A binder for RecX from Polynucleobacter has to cover a chemically mixed surface, where helices and loops present isoleucine and leucine alongside serine hydroxyls and many charged side chains. The problem is to cover the greasy patches without leaving polar groups stranded or pushing like charges together.

The target sequence was: MLSDENARPKISLIGRAIKYLSNREYSQFELRKKLLPYASSEEELDAVIAKLLDKGYLSNERFTQSFISSKSSKFGIRKLTHVLQQHQLAPEMLKVELGKLKESEFQRCYEVWEKKFGMLTNEPNELAKQIRFLASRGFPQEVIMGIVRGKHPN

The starting binder, a 65-residue minibinder, was: MLKPDSELTKEERRKRKNTIEKIDHIIIYGGRYIEQLKKEGFSEKQIAEGSKDIAKRIINLLKLL

Modelled complex:
């Protein structure tokens, strides 16, 4: 029935949080949601989040920077903004971090287009397919139209 | 080692930077996780398994460089 070899201590809520954080950065909102099923009370959950913030282990700013760094090669600023807005981030911080992407938006869109299609076209159905794909990745319309009309990045 | 950054395309430099950042993160937070397991009284075997998992993740990322 009981085994000392298998009777390891259950990992604490904070230990579970640190395990999650060892894989990547999290926002406070996302980590709170992920820990909620394991918390014995709201007070325990609040205390864990506060402790992680105090230790510097949890940071909305680092989460935002890490998310953008990892996703901006595949997704445009509209998609990144939409996803990040779900994380209850400070609007001023979000504006700063997303603003850094504006200069590279065209280049990133071109790289996505080149990898997926790599060929300009005047055929209406293929052109529509290219536009829809880039829009689904969250690139702005003016950037997409430049790409599919043959604008080349610097 | 591999090519210096000056010989990489923009895409290759971005991927290398992202991979290095992931490795750095795992080193720091992996260490924090191992220390937490020790604090909570997990066995030496369980701690060694955790350390091995962290090392494996780092080694796999190093292959991308």
């Amino acid at each position: 029935m009981l085994s000392d070899e298998n009777a390891r201590p259950k990992i604490s809520l904070i230990g579970r949080a640190i395990k999650y954080l060892s894989n990547r950065e999290y926002s406070q909102f996302e980590l709170r949601k992920k820990l909620l099923p394991y918390a014995s009370s709201e007070e325990e959950l609040d205390a864990v989040i506060a402790k992680l913030l105090d230790k510097g282990y949890l940071s909305n700013e680092r989460f935002t920077q890490s998310f953008i760094s990892s996703k901006s090669s595949k997704f445009g600023i509209r998609k990144l903004t939409h996803v990040l807005q779900q994380h209850q981030l400070a609007p001023e911080m979000l504006k700063v971090e997303l603003g850094k992407l504006k200069e590279s938006e065209f280049q990133r869109c071109y790289e996505v287009w080149e990898k997926k299609f790599g060929m300009l076209t005047n055929e209406p159905n293929e052109l529509a397919k290219q536009i829809r794909f880039l829009a689904s990745r969250g690139f702005p319309q003016e950037v997409i139209m430049g790409i599919v009309r043959g604008k080349h990045p610097n | 080692m591999l090519k210096p950054d000056s010989e990489l395309t923009k895409e290759e430099r971005r991927k290398r930077k992202n991979t290095i950042e992931k490795i750095d993160h795992i080193i720091i937070y992996g260490g924090r996780y191992i220390e937490q397991l020790k604090k909570e009284g997990f066995s030496e075997k369980q701690i060694a398994e955790g350390s091995k998992d962290i090392a494996k993740r780092i080694i796999n990322l190093l292959k991308l460089l």

Every gain, loss and neutral result described here was a computational estimate, as was every structure. Each mutant was built on the current lead, initially the starting design, and compared with it.

We begin with Y29V+Y33E+R57L. Binder Y29 lay against target L21, S22 and Y57 and hydrogen-bonded to Y57 and R62. Binder Y33 covered target I11, I18 and K19, and binder R57 bonded to target S22 and N23. The mutant was predicted to weaken binding greatly. No reliable pose emerged, plausibly because two aromatic rings and a polar anchor went at once.

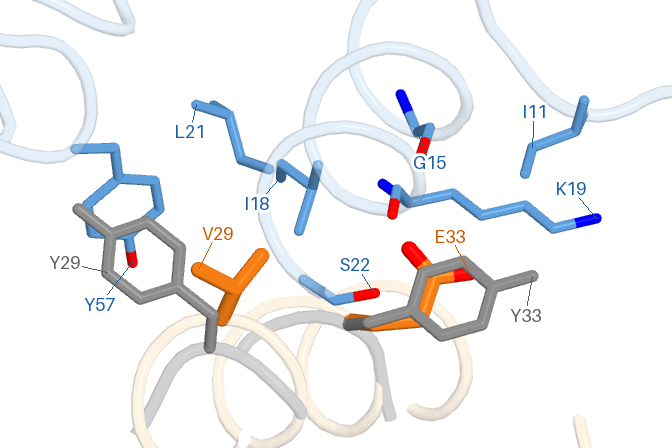
Y29V and Y33E laid onto the earlier pose near target I18, L21 and Y57, with old side chains gray, new ones orange and target residues blue. Here and below, any dashes link polar atoms that lie close in one sampled model; the text counts only contacts that most of the models share.

Y33W+E40L changed the tyrosine over target I18 and a glutamate that bonded to target S12. The predicted effect was strongly negative, and the complex could not be modelled with confidence. Tryptophan may have been too bulky, and leucine cannot hydrogen-bond through its side chain.

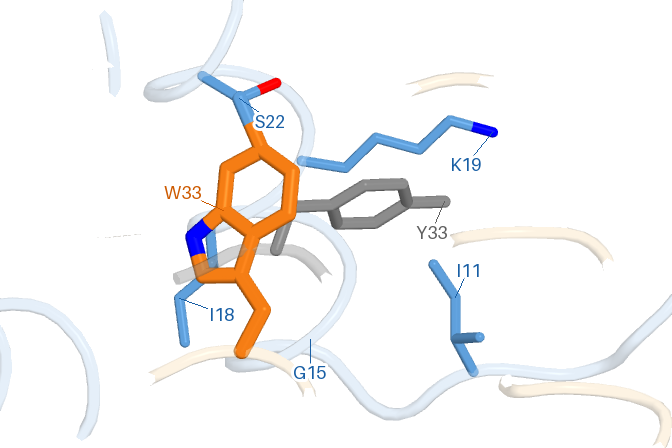
Y33W beside target I11, I18 and K19.

In R14K+Q36R+K39D, binder R14 had no stable partner, Q36 rested on target G15 and I18, and K39 sat near target K51. Predicted binding hardly changed, although the pose shifted. The new R36 met target I18 and Y57 but approached R62, while D39 only grazed target Y57. One repulsion may have been traded for another.

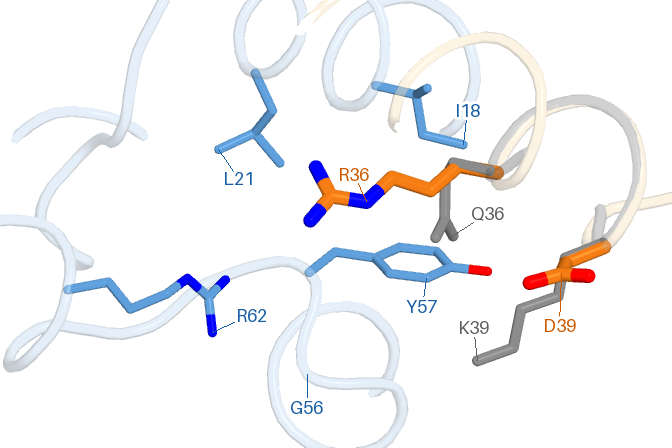
Q36R and K39D near target I18, Y57 and R62, with the old binder laid onto the new pose.

R14K+Y33F altered the unengaged arginine and the ring covering target I11, I18 and K19. It was computed to be highly unfavorable, with no dependable pose. Since R14K had just been tolerated, suspicion fell on the missing tyrosine hydroxyl, though the starting contacts showed no bond to explain its importance.

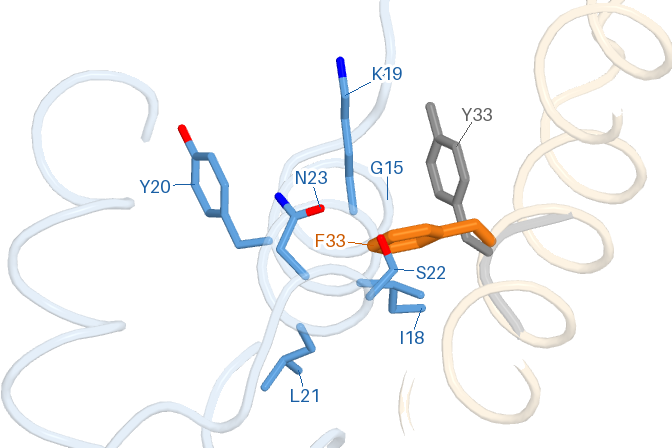
Y33F laid onto the earlier pose near target I18 and K19.

N18D+F42Y+R57K replaced residues touching, respectively, target S69, P9 and I11, and S22 and N23. The predicted effect was negative. Binder Y42 bonded to the target backbone at K10 and S12, but D18 nearly let go of S69, and K57 held only N23. Binder E40 also lost part of its hold on S12, so the losses apparently outweighed the gains.

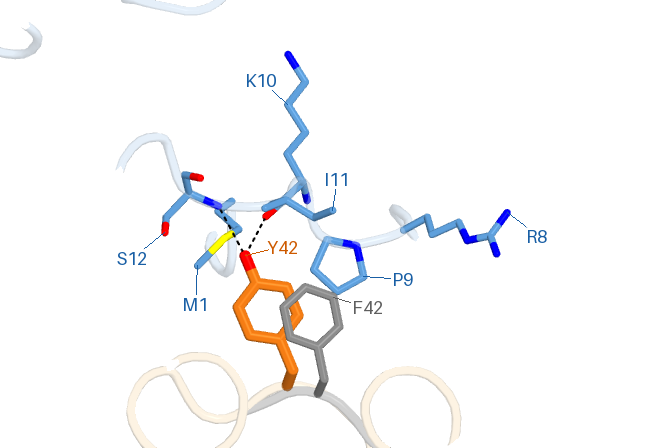
F42Y beside target P9, K10, I11 and S12.

N18D+R32Y+Y33D changed the binder's contacts with target S69, Y57 and the I18 patch. Binding was predicted to weaken sharply, and no trustworthy pose remained. A short carboxylate at binder position 33 would be a poor cover for isoleucines, though the other mutations may have contributed.

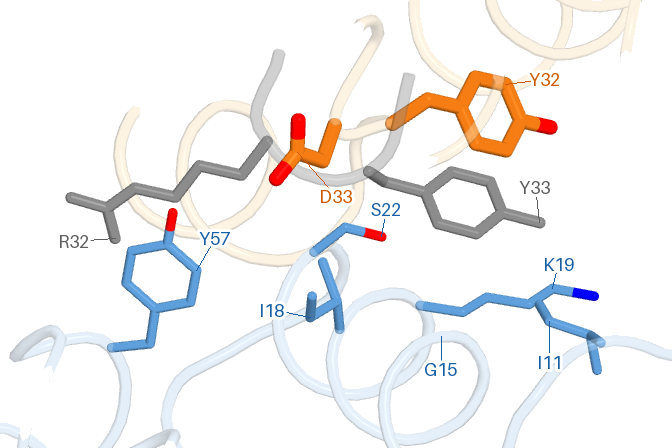
Y33D and R32Y laid onto the earlier pose near target I18, K19 and Y57.

Next came H25A+Y29F+F42I. Binder H25 bonded to the target's L21 backbone and leaned on R24 and E25, Y29 lay over L21, S22 and Y57, and F42 covered P9 and I11. This was computed to be very unfavorable. Binder A25 made no lasting contact, F29 lost target Y57 and R62, and I42 kept only P9. The interface had thinned in three places, which probably explained the drop.

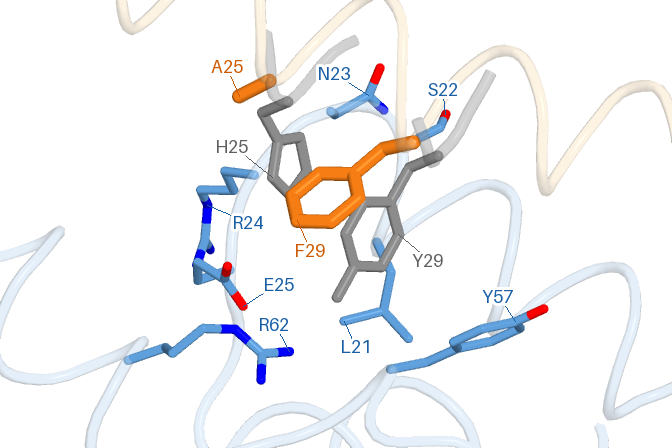
Y29F and H25A near target L21, R24, E25 and Y57.

I26V+Y29M altered an isoleucine that brushed target S22 and the tyrosine that bonded to target Y57 and R62. The mutant was predicted to strengthen binding and became the current lead. Binder V26 remained marginal, while M29 kept the packing on target L21, S22 and Y57 without the hydrogen bonds. Binder H25 gained a bond to target E25, though F42 and R57 each lost a contact. Flexible methionine may have let the helix settle better, but neither mutation was tested alone.

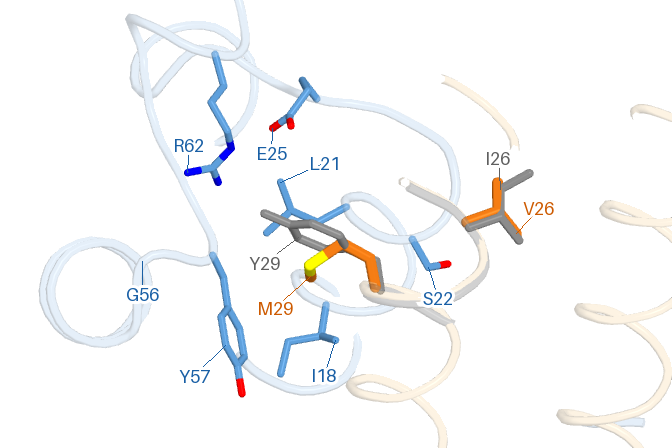
Y29M and I26V near target L21, S22 and Y57.

In K15E+N18S+L62Q, binder K15 sat near target K115, N18 bonded to target S69, and L62 had no regular partner. The predicted effect was positive, and all three mutations were carried forward into the current lead. Binder E15 bonded to target S73, S18 nestled against S69 with a hydrogen bond, and Q62 stayed uninvolved. Binder R14, K22 and F42 picked up target R108, S70 and P9, respectively. Removing a repulsion and shortening a side chain may have allowed a closer approach.

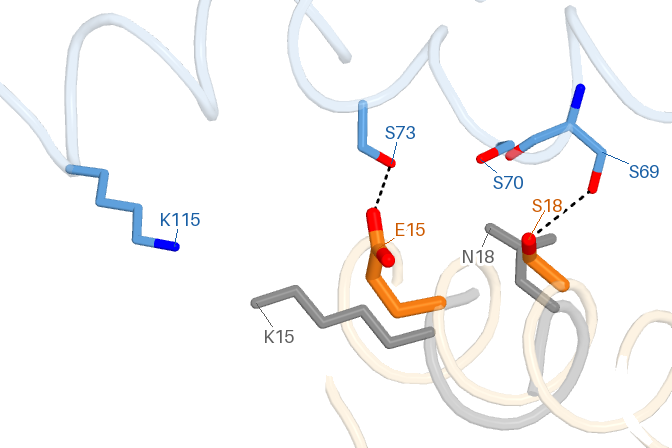
N18S and K15E near target S69, S73 and K115.

E15G+Q46I+E49I removed the new bond to target S73, a glutamine resting on target A7, and an unpartnered glutamate. The computed effect was neutral. Binder G15 and I49 held no contact, and I46 merely skimmed target R8. The glutamate's bond to S73 therefore seemed dispensable.

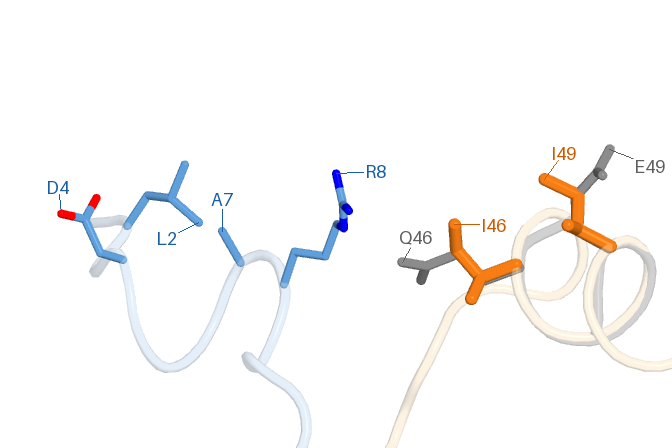
Q46I and E49I near target A7 and R8.

Q46E+R57L changed the contact with target A7 and an arginine that now scarcely reached target N23. Predicted binding stayed about level. Binder E46 disengaged and L57 settled against N23, suggesting that these second-helix positions carried little load.

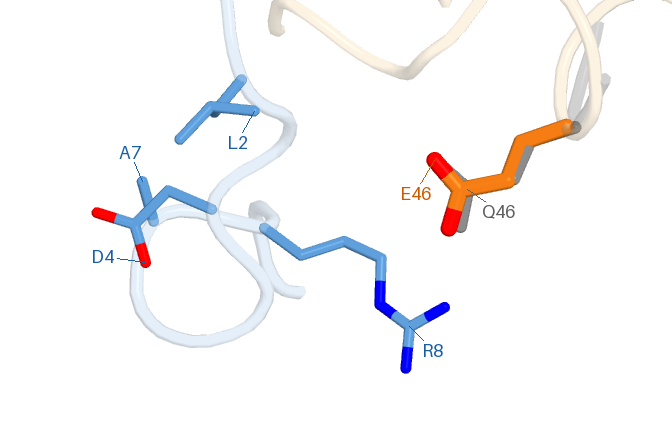
Q46E near target D4, A7 and R8.

Then came R14A+K22M+M29L. By now binder R14 formed a salt bridge with target E111 and touched S73 and R108. Binder K22 bonded to target S70, and M29 covered L21, S22 and Y57. The mutant was computed to be unfavorable. Binder L29 kept the same partners, but A14 had none and M22 lay against target R24 instead. The lost polar links were the likelier cause.

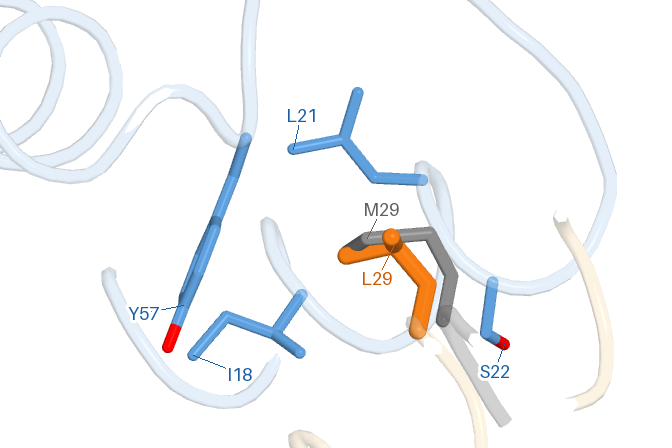
M29L beside target L21, S22 and Y57.

S18Y+Q36E+G41A replaced residues that bonded to target S69, rested on G15 and I18, and grazed P9, respectively. It was predicted to weaken binding. Binder Y18 lay across S69 and S70 without the bond, E36 kept only I18, and A41 had no partner. Binder R14, K22 and H25 also lost contacts, as though the large ring had propped the helix away.

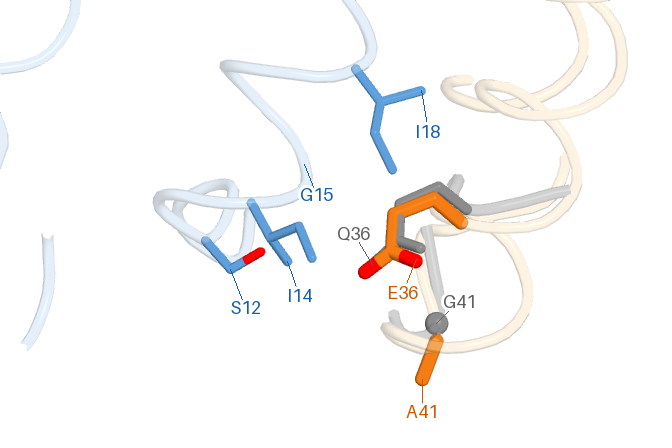
Q36E and G41A near target S12, G15 and I18.

K10Q+Q36F+F42Y changed residues lying on target Q107, on G15 and I18, and on P9 and I11. Little difference in binding was predicted. Binder Q10 kept Q107, F36 extended to target I14, and Y42 bonded to the S12 backbone. Binder E40 lost S12 altogether, so Y42 may have competed with it and offset any gain.

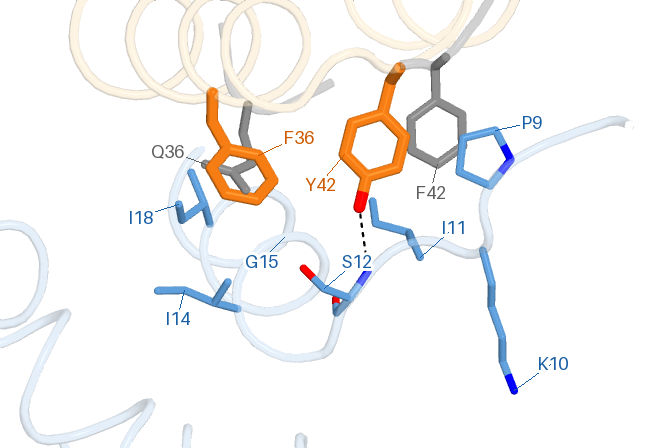
Q36F and F42Y near target P9, I11, S12, I14 and I18.

K10L+Y33S+R57H altered the contact with target Q107, the ring on I18 and K19, and a faint touch on N23. The predicted effect was severely negative, leaving no credible pose. Binder positions 10 and 57 had tolerated other changes, which again pointed toward Y33.

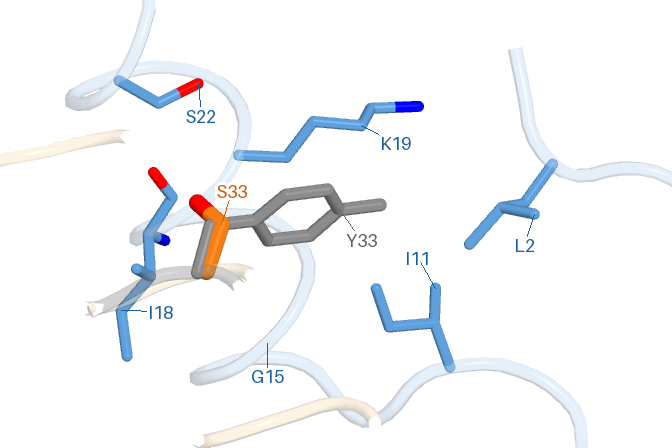
Y33S laid onto the earlier pose near target I18 and K19.

In S18F+K22E+R32K, the old residues bonded to target S69 and S70 and rested on Y57. Binding was computed to weaken. Binder F18 spread over target S66, S69 and S70 without a hydrogen bond, E22 barely reached N23, and K32 kept Y57. Binder R14 and H25 lost contacts as they had with S18Y, again suggesting excess bulk, although losing K22's bond could also have mattered.

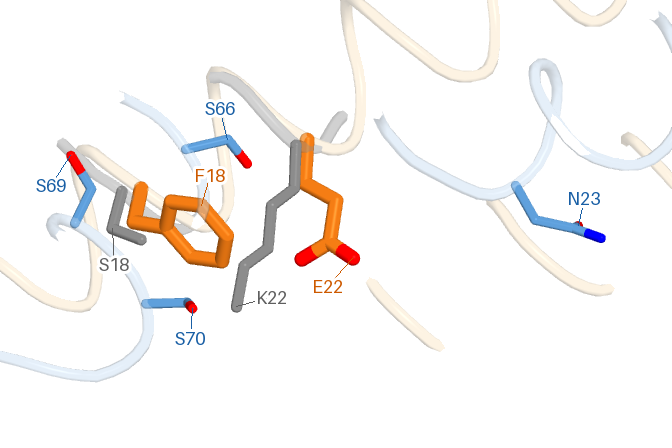
S18F and K22E near target N23, S66, S69 and S70.

The best design overall was thus I26V+Y29M+K15E+N18S+L62Q, with a confidently modelled interface and predicted binding far stronger than at the start.

Its sequence was: MLKPDSELTKEERRERKSTIEKIDHVIIMGGRYIEQLKKEGFSEKQIAEGSKDIAKRIINLQKLL

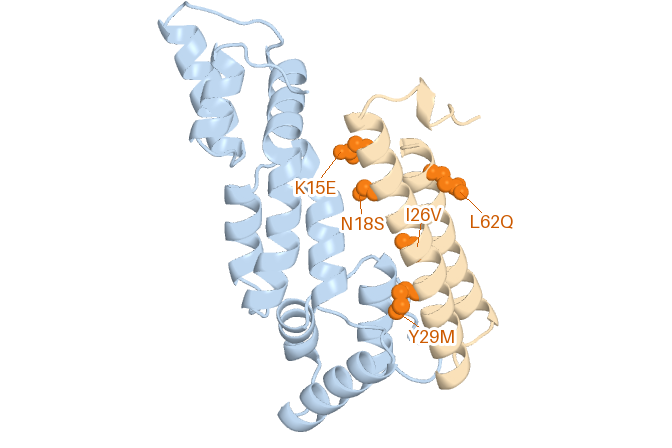
The final complex, with the target pale blue, the binder pale orange and the side chains that differ from the start as orange spheres.

The predictions favored a binder whose first helix carried most of the interface, with a hydrophobic center and polar flanks. They favored tyrosine at binder position 33 over target I18 and K19, since every mutant replacing it lost a reliable pose, though it was never changed alone. Methionine at 29 suited target L21, S22 and Y57, with histidine at 25 bonding alongside.

On one flank, the models preferred a small, neutral hydrogen-bonding residue at binder position 18, arginine at 14 for target E111, and lysine at 22 for target S70. On the other, glutamate at 40 held target S12, and an aromatic ring at 42 covered P9 and I11. Binder positions 46 and 57 appeared forgiving. The changes to avoid, all inferred from combined mutations, were replacing Y33, trimming H25, putting a ring or aspartate at 18, and returning a positive charge to 15, beside target K115.